The starting design was an antibody Fv directed at an anti-sigma factor antagonist, and it could not be placed on that target with any confidence. All structures and binding outcomes described here were computed, and none was measured. Residues are numbered sequentially along each chain.

Target sequence: MIEFESRTTDEGVAVVRPAGRLNMVAAPRLRELLRDVVDGGTTCVVVDLSATDFIDSSGLGALIAGLKAARQAGGDLRIAQPTEQVETVLALTNLNRVLRTHDSVDAAFDGR

Starting design: VH: QVQLQESGPGLVKPSQTLSLTCSFSGFSLSDPGVQVGWIRQPSGKGLEWLAYINPDDDKFYNPSLKSRLTISKDTSKNQVSLKITSVTAADTAVYFCARRFALNFDYWGQGTLVTVSS VL: DIQMTQSTSSLSASVGDRVTITCRASQRAKGFVAWYQQKPGKAVKLLIYYASSLESGVPSRFSGSGSGTDYTLTISSLQQEDFATYFCQQVAVYPLTFGQGTKLEIK

Predicted complex (target, then binder):
Amino acid sequence: MIEFESRTTDEGVAVVRPAGRLNMVAAPRLRELLRDVVDGGTTCVVVDLSATDFIDSSGLGALIAGLKAARQAGGDLRIAQPTEQVETVLALTNLNRVLRTHDSVDAAFDGR
Amino acid sequence: QVQLQESGPGLVKPSQTLSLTCSFSGFSLSDPGVQVGWIRQPSGKGLEWLAYINPDDDKFYNPSLKSRLTISKDTSKNQVSLKITSVTAADTAVYFCARRFALNFDYWGQGTLVTVSS
Amino acid sequence: DIQMTQSTSSLSASVGDRVTITCRASQRAKGFVAWYQQKPGKAVKLLIYYASSLESGVPSRFSGSGSGTDYTLTISSLQQEDFATYFCQQVAVYPLTFGQGTKLEIK
């Protein structure tokens, strides 16, 4: 079972932290959450993957949908603190070229 | 819904160039992380990966065949093409195109048979 | 290169049987192994990815397992529509390579 924590920083950045596995069970909830955040007016989104120990094509699809939504709204979606499995998947798929990864949540939108 | 369909010549003479086209719908090669590739299967045998291409026009070839393969795309037409030069009877196979996402070929065409014969 | 070996080229089984198909990688594949189903006249279908994750729309009687070099596909209660050829593939290391296939035939 996956849990989601969500907050907005004082700089207006949404931080979404999935805890568990980003698979086909979790992906629809993440996709909906990211859509709601962007539709609510917060277009700079950090997905904190520090508690995400597994991602597959369904989870990647949700992240990409959120990225597209954020960019259409004039913002971006970025990744913070990916675990080893997640980082490996992003690198092997070359998705680390579009889903920029960062060592910390706070650094993700430094220099915008 | 994602669909892919191969088209090819059916019969090709030895030493000629084999040209294949994959037409697809339900996605675009401008979509991040999406790739389209080619796999072949000689009769009664296993699958052999040939090539794939990504949205940035990076091209990836099976090293054993690289000198004879050319993959290309036309994003506006939703097409990917493969050419194989200097064909021999060993190139007789069913040729599949497939979408690749998150490392896996998640959607395939039904395949097209190509026979290399004099 | 990672070679993927399916030691059994064909299996005979009856509806209702539990069937296991094996695949061995020549080097550690780190769980980046997929399983495909091929039926004559139909598009190849992805069943299992990342060794054990079930693709959307695939019946739950299919499962995958394995790590390191040894991977399996299991069908817990074989159905008439499951008679097909099954391929494993490693999906992380160039060149991408498939097993030779295991044909599952009706007994």

## Round 1: heavy-chain P55W

The mutation P55W replaced a CDR-H2 proline whose contacts could not be assigned. The model indicated a much stronger interface, and the variant became the parent sequence. Trp55 grazed target Thr93, Asn94, Leu95 and Val98. Such light contacts hardly explained the gain, although the broad indole or the freer backbone may have helped seat the loop.

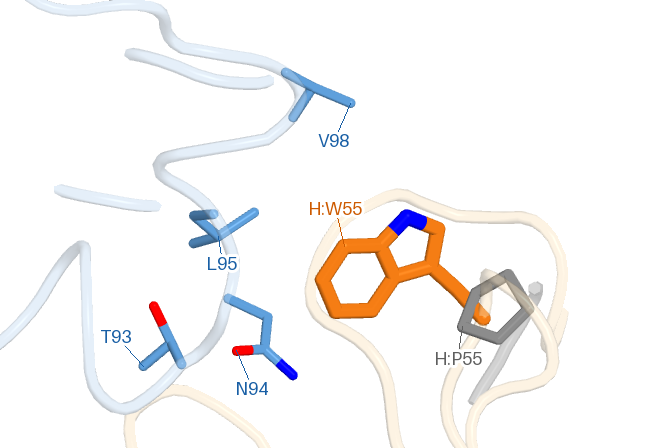
Heavy-chain P55W, with the old side chain gray, the new one orange, and target Thr93, Asn94, Leu95 and Val98 blue. Each close-up shows one of several predicted models, with close polar atoms joined by dashes; the text goes by what most predictions agree on, which may be fewer bonds.

## Round 2: heavy-chain N54R, light-chain L54G

Heavy-chain Asn54 (CDR-H2) had brushed target Asn94, and light-chain Leu54 (CDR-L2) target Met24. The variant was predicted to lose affinity and was dropped. Arginine packed against target Asn94, glycine made no lasting contact, and heavy-chain Pro32 left target Lys68. The bulkier arginine may have shifted neighbouring loops, but neither mutation was tested alone.

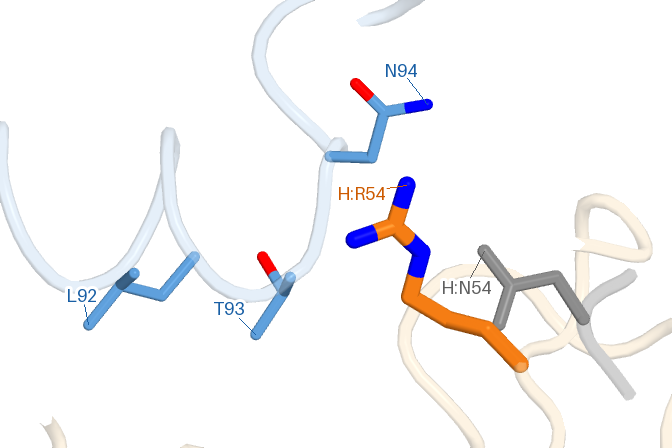
Heavy-chain N54R beside target Leu92, Thr93 and Asn94.

## Round 3: heavy-chain N54S and D58Y

In CDR-H2, Asn54 had lightly touched target Asn94, while Asp58 formed a salt bridge with target Arg97. Against the parent sequence, the pair lost heavily on predicted binding and was discarded. No reliable pose emerged, plausibly because tyrosine could not supply the negative charge that had paired with the arginine.

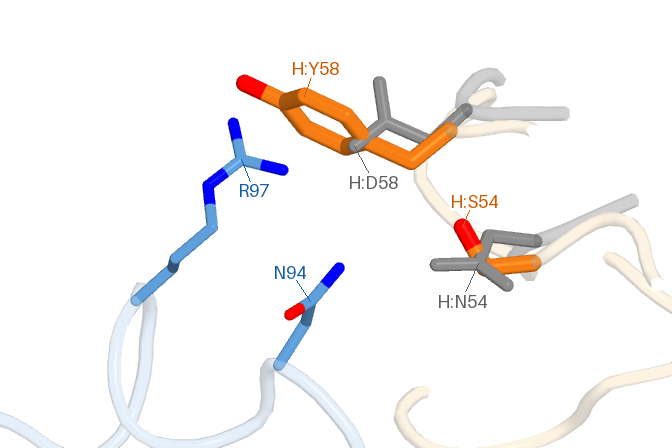
Heavy-chain N54S and D58Y with target Asn94 and Arg97.

## Round 4: heavy-chain Q35Y, light-chain A92Y

Heavy-chain Gln35 (CDR-H1) had only just reached target Thr93, and light-chain Ala92 (CDR-L3) target Leu92. The modelled interface strengthened greatly, and both mutations were carried forward. Heavy-chain Tyr35 packed against target Thr93 and hydrogen-bonded to its backbone and to target Asn94. Light-chain Tyr92 rested on target Leu92, while heavy-chain Pro32 left target Lys68. The rings probably filled space that the smaller residues had left open, though their contributions could not be separated.

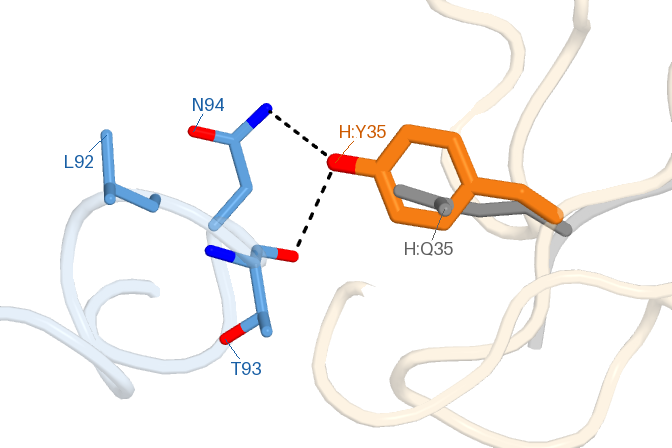
Heavy-chain Q35Y beside target Leu92, Thr93 and Asn94.

## Round 5: heavy-chain P32N, light-chain Y50N

Heavy-chain Pro32 (CDR-H1) had lain against target Ile64, and light-chain Tyr50 (CDR-L2) against target Phe54, Asp56 and Val89. The variant was predicted to lose much of its affinity and was set aside. It could not be placed reliably, suggesting that a small polar amide suited at least one of these largely hydrophobic patches poorly.

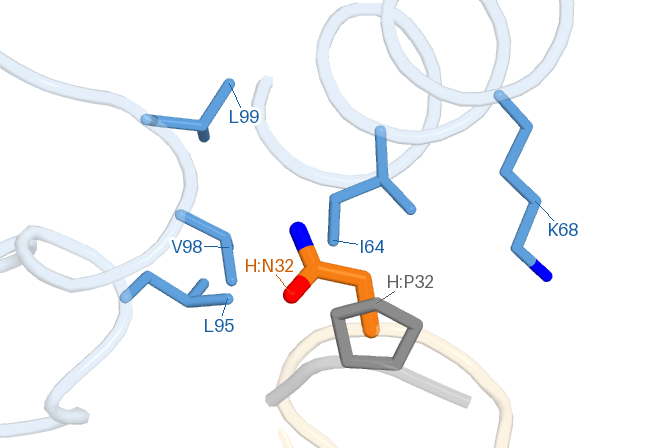
Heavy-chain P32N, overlaid on the parent pose, near target Ile64 and Lys68.

## Round 6: light-chain S53N

Ser53 in CDR-L2 had skimmed target Arg21 and Phe54. S53N roughly tied with the parent sequence on predicted binding and was not adopted. Asparagine hydrogen-bonded to target Arg21 and packed against target Phe54, but the cost of shedding water may have cancelled these gains.

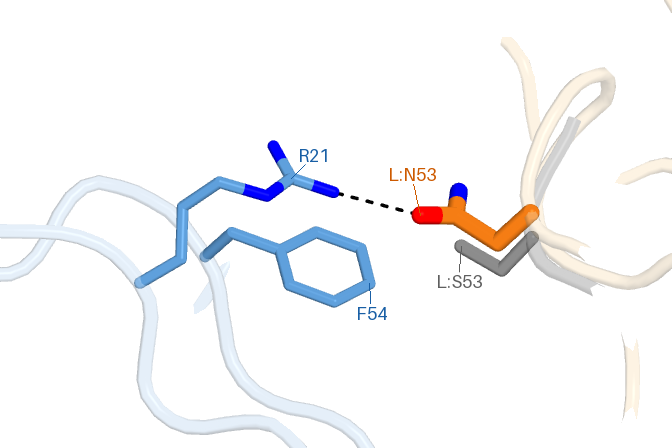
Light-chain S53N beside target Arg21 and Phe54.

## Round 7: heavy-chain R100W and A102M

In CDR-H3, Arg100 had grazed target Leu92, and Ala102 had sat against target Ser57. The model reported a much weaker interface, so the parent sequence stood. Tryptophan met target Thr93, methionine spread over target Ser57, Leu60 and Ile64, and light-chain Phe32 reached target Leu92. Heavy-chain Phe101, however, lost target Leu60 and Ile64, as though methionine had displaced it.

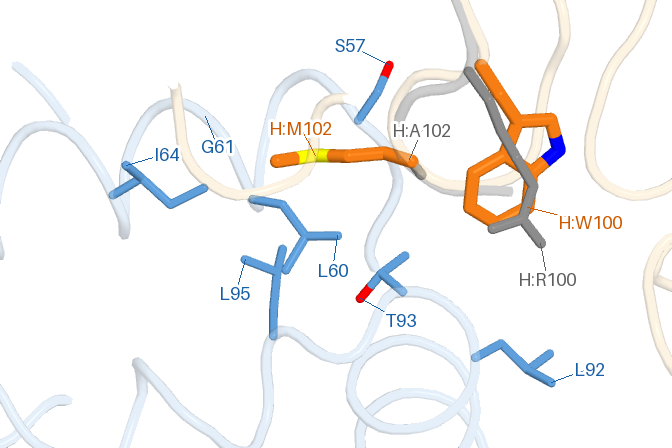
Heavy-chain R100W and A102M with target Ser57, Leu60, Ile64 and Thr93.

## Round 8: heavy-chain F101D, light-chain Y50V

Heavy-chain Phe101 (CDR-H3) had covered target Ser57, Leu60 and Ile64, and light-chain Tyr50 target Phe54, Asp56 and Val89. The variant's predicted affinity fell sharply, and it was dropped. Aspartate merely brushed target Ser57, and valine target Gln85. A new hydrogen bond from heavy-chain Arg100 to the target Leu92 backbone apparently could not offset the removal of two aromatic rings.

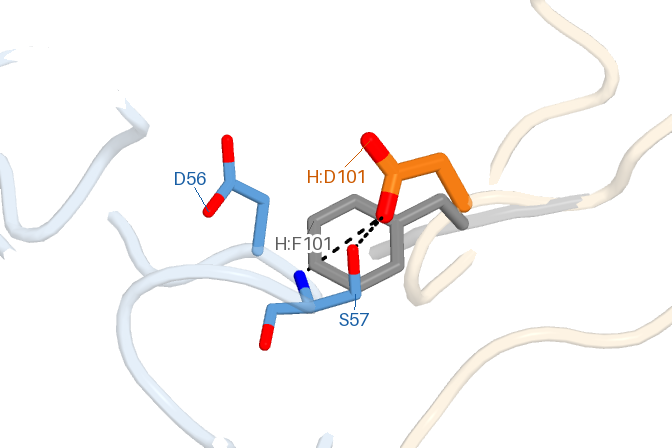
Heavy-chain F101D near target Asp56 and Ser57, with the parent overlaid on the variant's pose.

## Round 9: heavy-chain D31Q and A102V

Asp31 in CDR-H1 had formed a salt bridge with target Lys68, while Ala102 contacted target Ser57. Against the parent sequence, the pair lost by a wide predicted margin and was discarded. Glutamine found no stable partner, whereas valine packed against target Ser57, Leu60 and Thr93. Light-chain Phe32 gained target Leu92, and heavy-chain Phe101 lost target Leu60. Either the missing charge or crowding within CDR-H3 could have been responsible.

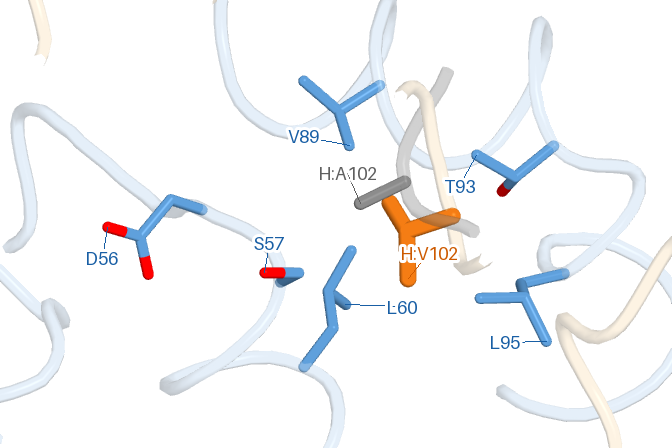
Heavy-chain A102V beside target Ser57, Leu60 and Thr93.

## Round 10: heavy-chain A102H

This round changed only the alanine lying against target Ser57. In the model, A102H greatly weakened the interface, and it was not kept. Histidine contacted target Asp56, Ser57, Leu60 and Val89, and heavy-chain Arg100 hydrogen-bonded to the target Leu92 backbone. The extra contacts probably reflected a polar ring forced into a space better suited to a methyl group.

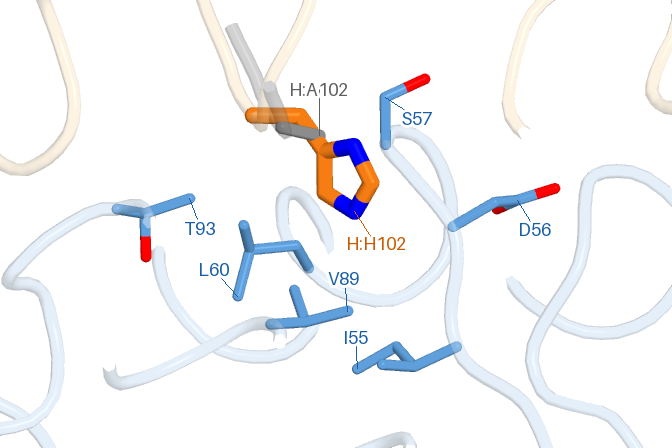
Heavy-chain A102H among target Asp56, Ser57, Leu60 and Val89.

## Round 11: heavy-chain A102R

Arginine next replaced the same alanine at target Ser57. The variant was predicted to suffer a large loss of affinity and was set aside. No dependable pose was found, consistent with a site too tight for a long, charged side chain.

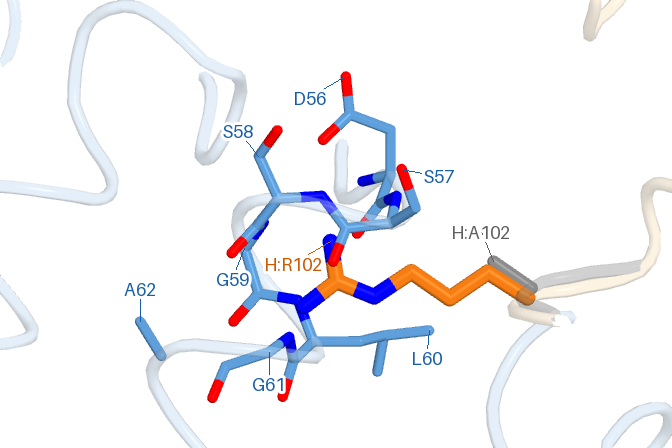
Heavy-chain A102R, overlaid on the parent pose, near target Asp56, Ser57 and Leu60.

## Round 12: light-chain S53N and Y92L

Ser53 had lightly touched target Arg21 and Phe54, and Tyr92 had packed against target Leu92. The pair about matched the parent sequence on predicted binding and was not adopted. The pose changed, however: asparagine hydrogen-bonded to target Arg31 and lay against target Gly61, while leucine met target Thr93. The tie therefore said little about either mutation in the parent's arrangement.

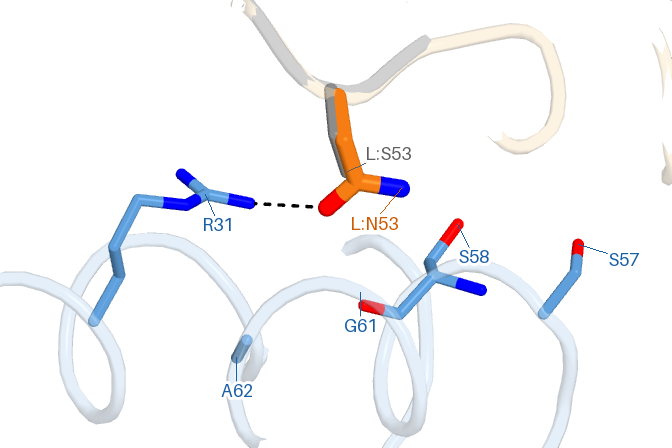
Light-chain S53N near target Arg31 and Gly61, with the parent overlaid on the variant's pose.

## Round 13: heavy-chain F101D and L103T

In CDR-H3, Phe101 had rested on target Ser57, Leu60 and Ile64, and Leu103 on target Leu92 and Thr93. The model indicated a far weaker interface, leaving the parent sequence unchanged. The variant had no trustworthy placement, probably because two smaller, polar residues stripped the loop of its hydrophobic anchoring.

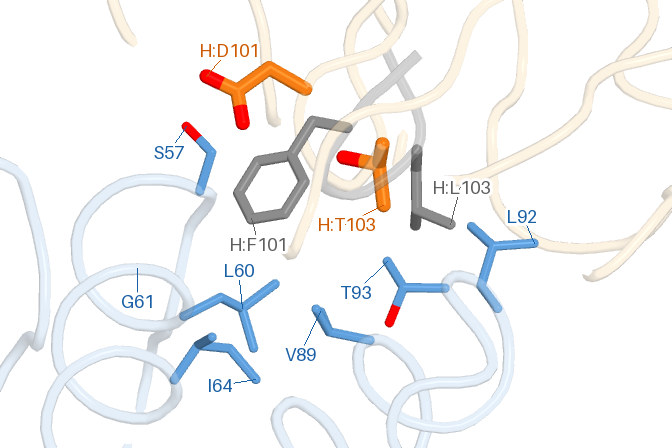
Heavy-chain F101D and L103T with target Leu60, Ile64, Leu92 and Thr93.

## Round 14: heavy-chain P32I, light-chain V91F

Heavy-chain Pro32 had packed against target Ile64, and light-chain Val91 (CDR-L3) had grazed target Leu92. The variant was expected to keep roughly the same affinity and was not carried forward. Both new residues preserved those contacts, which may explain the tolerance. Elsewhere in the heavy chain, Arg100 hydrogen-bonded to the target Leu92 backbone, and Phe101 traded target Leu60 for Gly61 and a backbone hydrogen bond to target Ser57. Conversely, heavy-chain Asp31 lost its salt bridge and Tyr35 its packing against target Thr93.

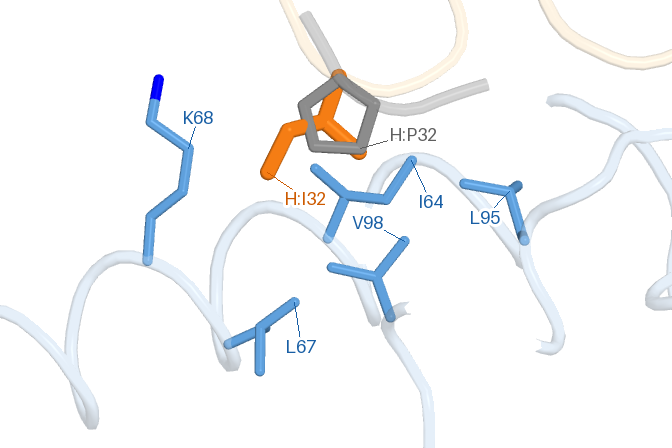
Heavy-chain P32I beside target Ile64, Leu67 and Lys68.

## Round 15: heavy-chain L103M, light-chain S53W

Heavy-chain Leu103 had lain against target Leu92 and Thr93, while light-chain Ser53 skimmed target Arg21 and Phe54. Against the parent sequence, the pair lost badly on predicted binding and was dropped. Tryptophan packed against both of the serine's partners, but methionine moved to target Val89. Heavy-chain Phe101 lost target Leu60, while heavy-chain Arg100 hydrogen-bonded to the target Leu92 backbone. Losing leucine's branched fit was a plausible cause, though tryptophan could not be excluded.

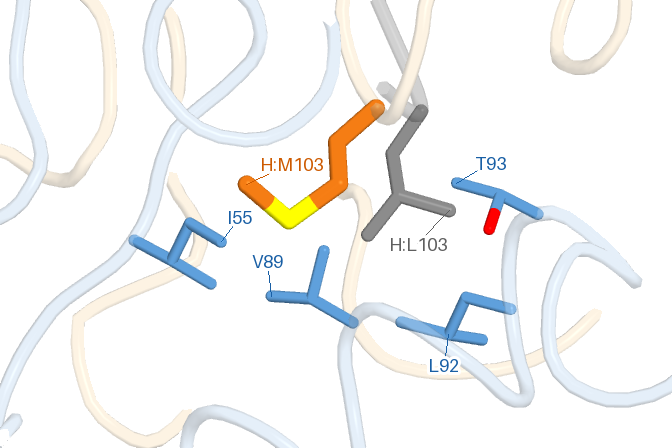
Heavy-chain L103M beside target Val89, Leu92 and Thr93.

## Round 16: heavy-chain F60Y, light-chain S56G

Heavy-chain Phe60 (CDR-H2) had brushed target Asn94, and light-chain Ser56 (CDR-L2) target Met24. The model reported a stronger interface, and both mutations entered the parent sequence. Tyrosine hydrogen-bonded to target Asn94, whereas glycine kept the same marginal contact. The added hydroxyl was the likelier contributor, although it was not tested alone.

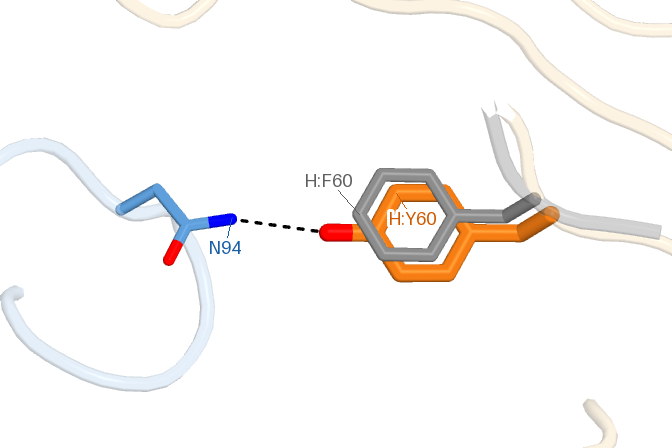
Heavy-chain F60Y beside target Asn94.

## Round 17: light-chain Y49H and L54F

Framework Tyr49 had packed against target Asp56 and hydrogen-bonded to it, while Leu54 had no persistent contact. The variant was predicted to lose affinity and was discarded. Histidine retained the packing without the hydrogen bond, perhaps because it was too short, and phenylalanine's new contact with target Met24 apparently did not compensate.

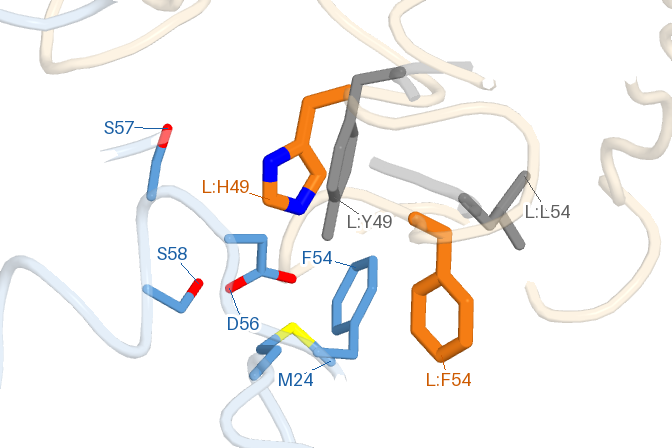
Light-chain Y49H and L54F with target Met24 and Asp56.

## The resulting design

The best design combined heavy-chain Q35Y, P55W and F60Y with light-chain S56G and A92Y. It was predicted to bind far better than the start, through a confidently modelled interface.

Final design: VH: QVQLQESGPGLVKPSQTLSLTCSFSGFSLSDPGVYVGWIRQPSGKGLEWLAYINWDDDKYYNPSLKSRLTISKDTSKNQVSLKITSVTAADTAVYFCARRFALNFDYWGQGTLVTVSS VL: DIQMTQSTSSLSASVGDRVTITCRASQRAKGFVAWYQQKPGKAVKLLIYYASSLEGGVPSRFSGSGSGTDYTLTISSLQQEDFATYFCQQVYVYPLTFGQGTKLEIK

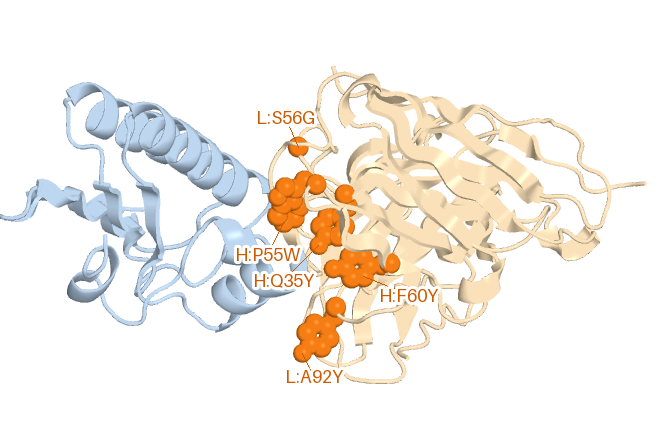
The final complex, with the target pale blue, the binder pale orange and side chains differing from the start as orange spheres.

The predictions favoured a hydrophobic centre, with heavy-chain Phe101 on target Ser57, Leu60 and Ile64, heavy-chain Leu103 on target Leu92 and Thr93, and a small alanine between them. Either proline or isoleucine at heavy-chain position 32 could cover target Ile64. Light-chain aromatics extended this surface: Phe32 on target Thr88 and Val89, Tyr49 and Tyr50 around target Asp56, and Tyr92 on target Leu92.

Around that centre, they favoured heavy-chain Tyr35 and Tyr60 hydrogen-bonding to target Asn94, with heavy-chain Trp55 packed alongside. Heavy-chain Asp56 and Asp58 paired with target Arg97, and heavy-chain Asp31 with target Lys68, although that last bridge seemed replaceable. The predictions disfavoured enlarging heavy-chain Ala102 and, on the evidence of paired mutations, replacing the central aromatics with smaller residues, altering heavy-chain Asn54 or Leu103, or removing the charge of heavy-chain Asp58.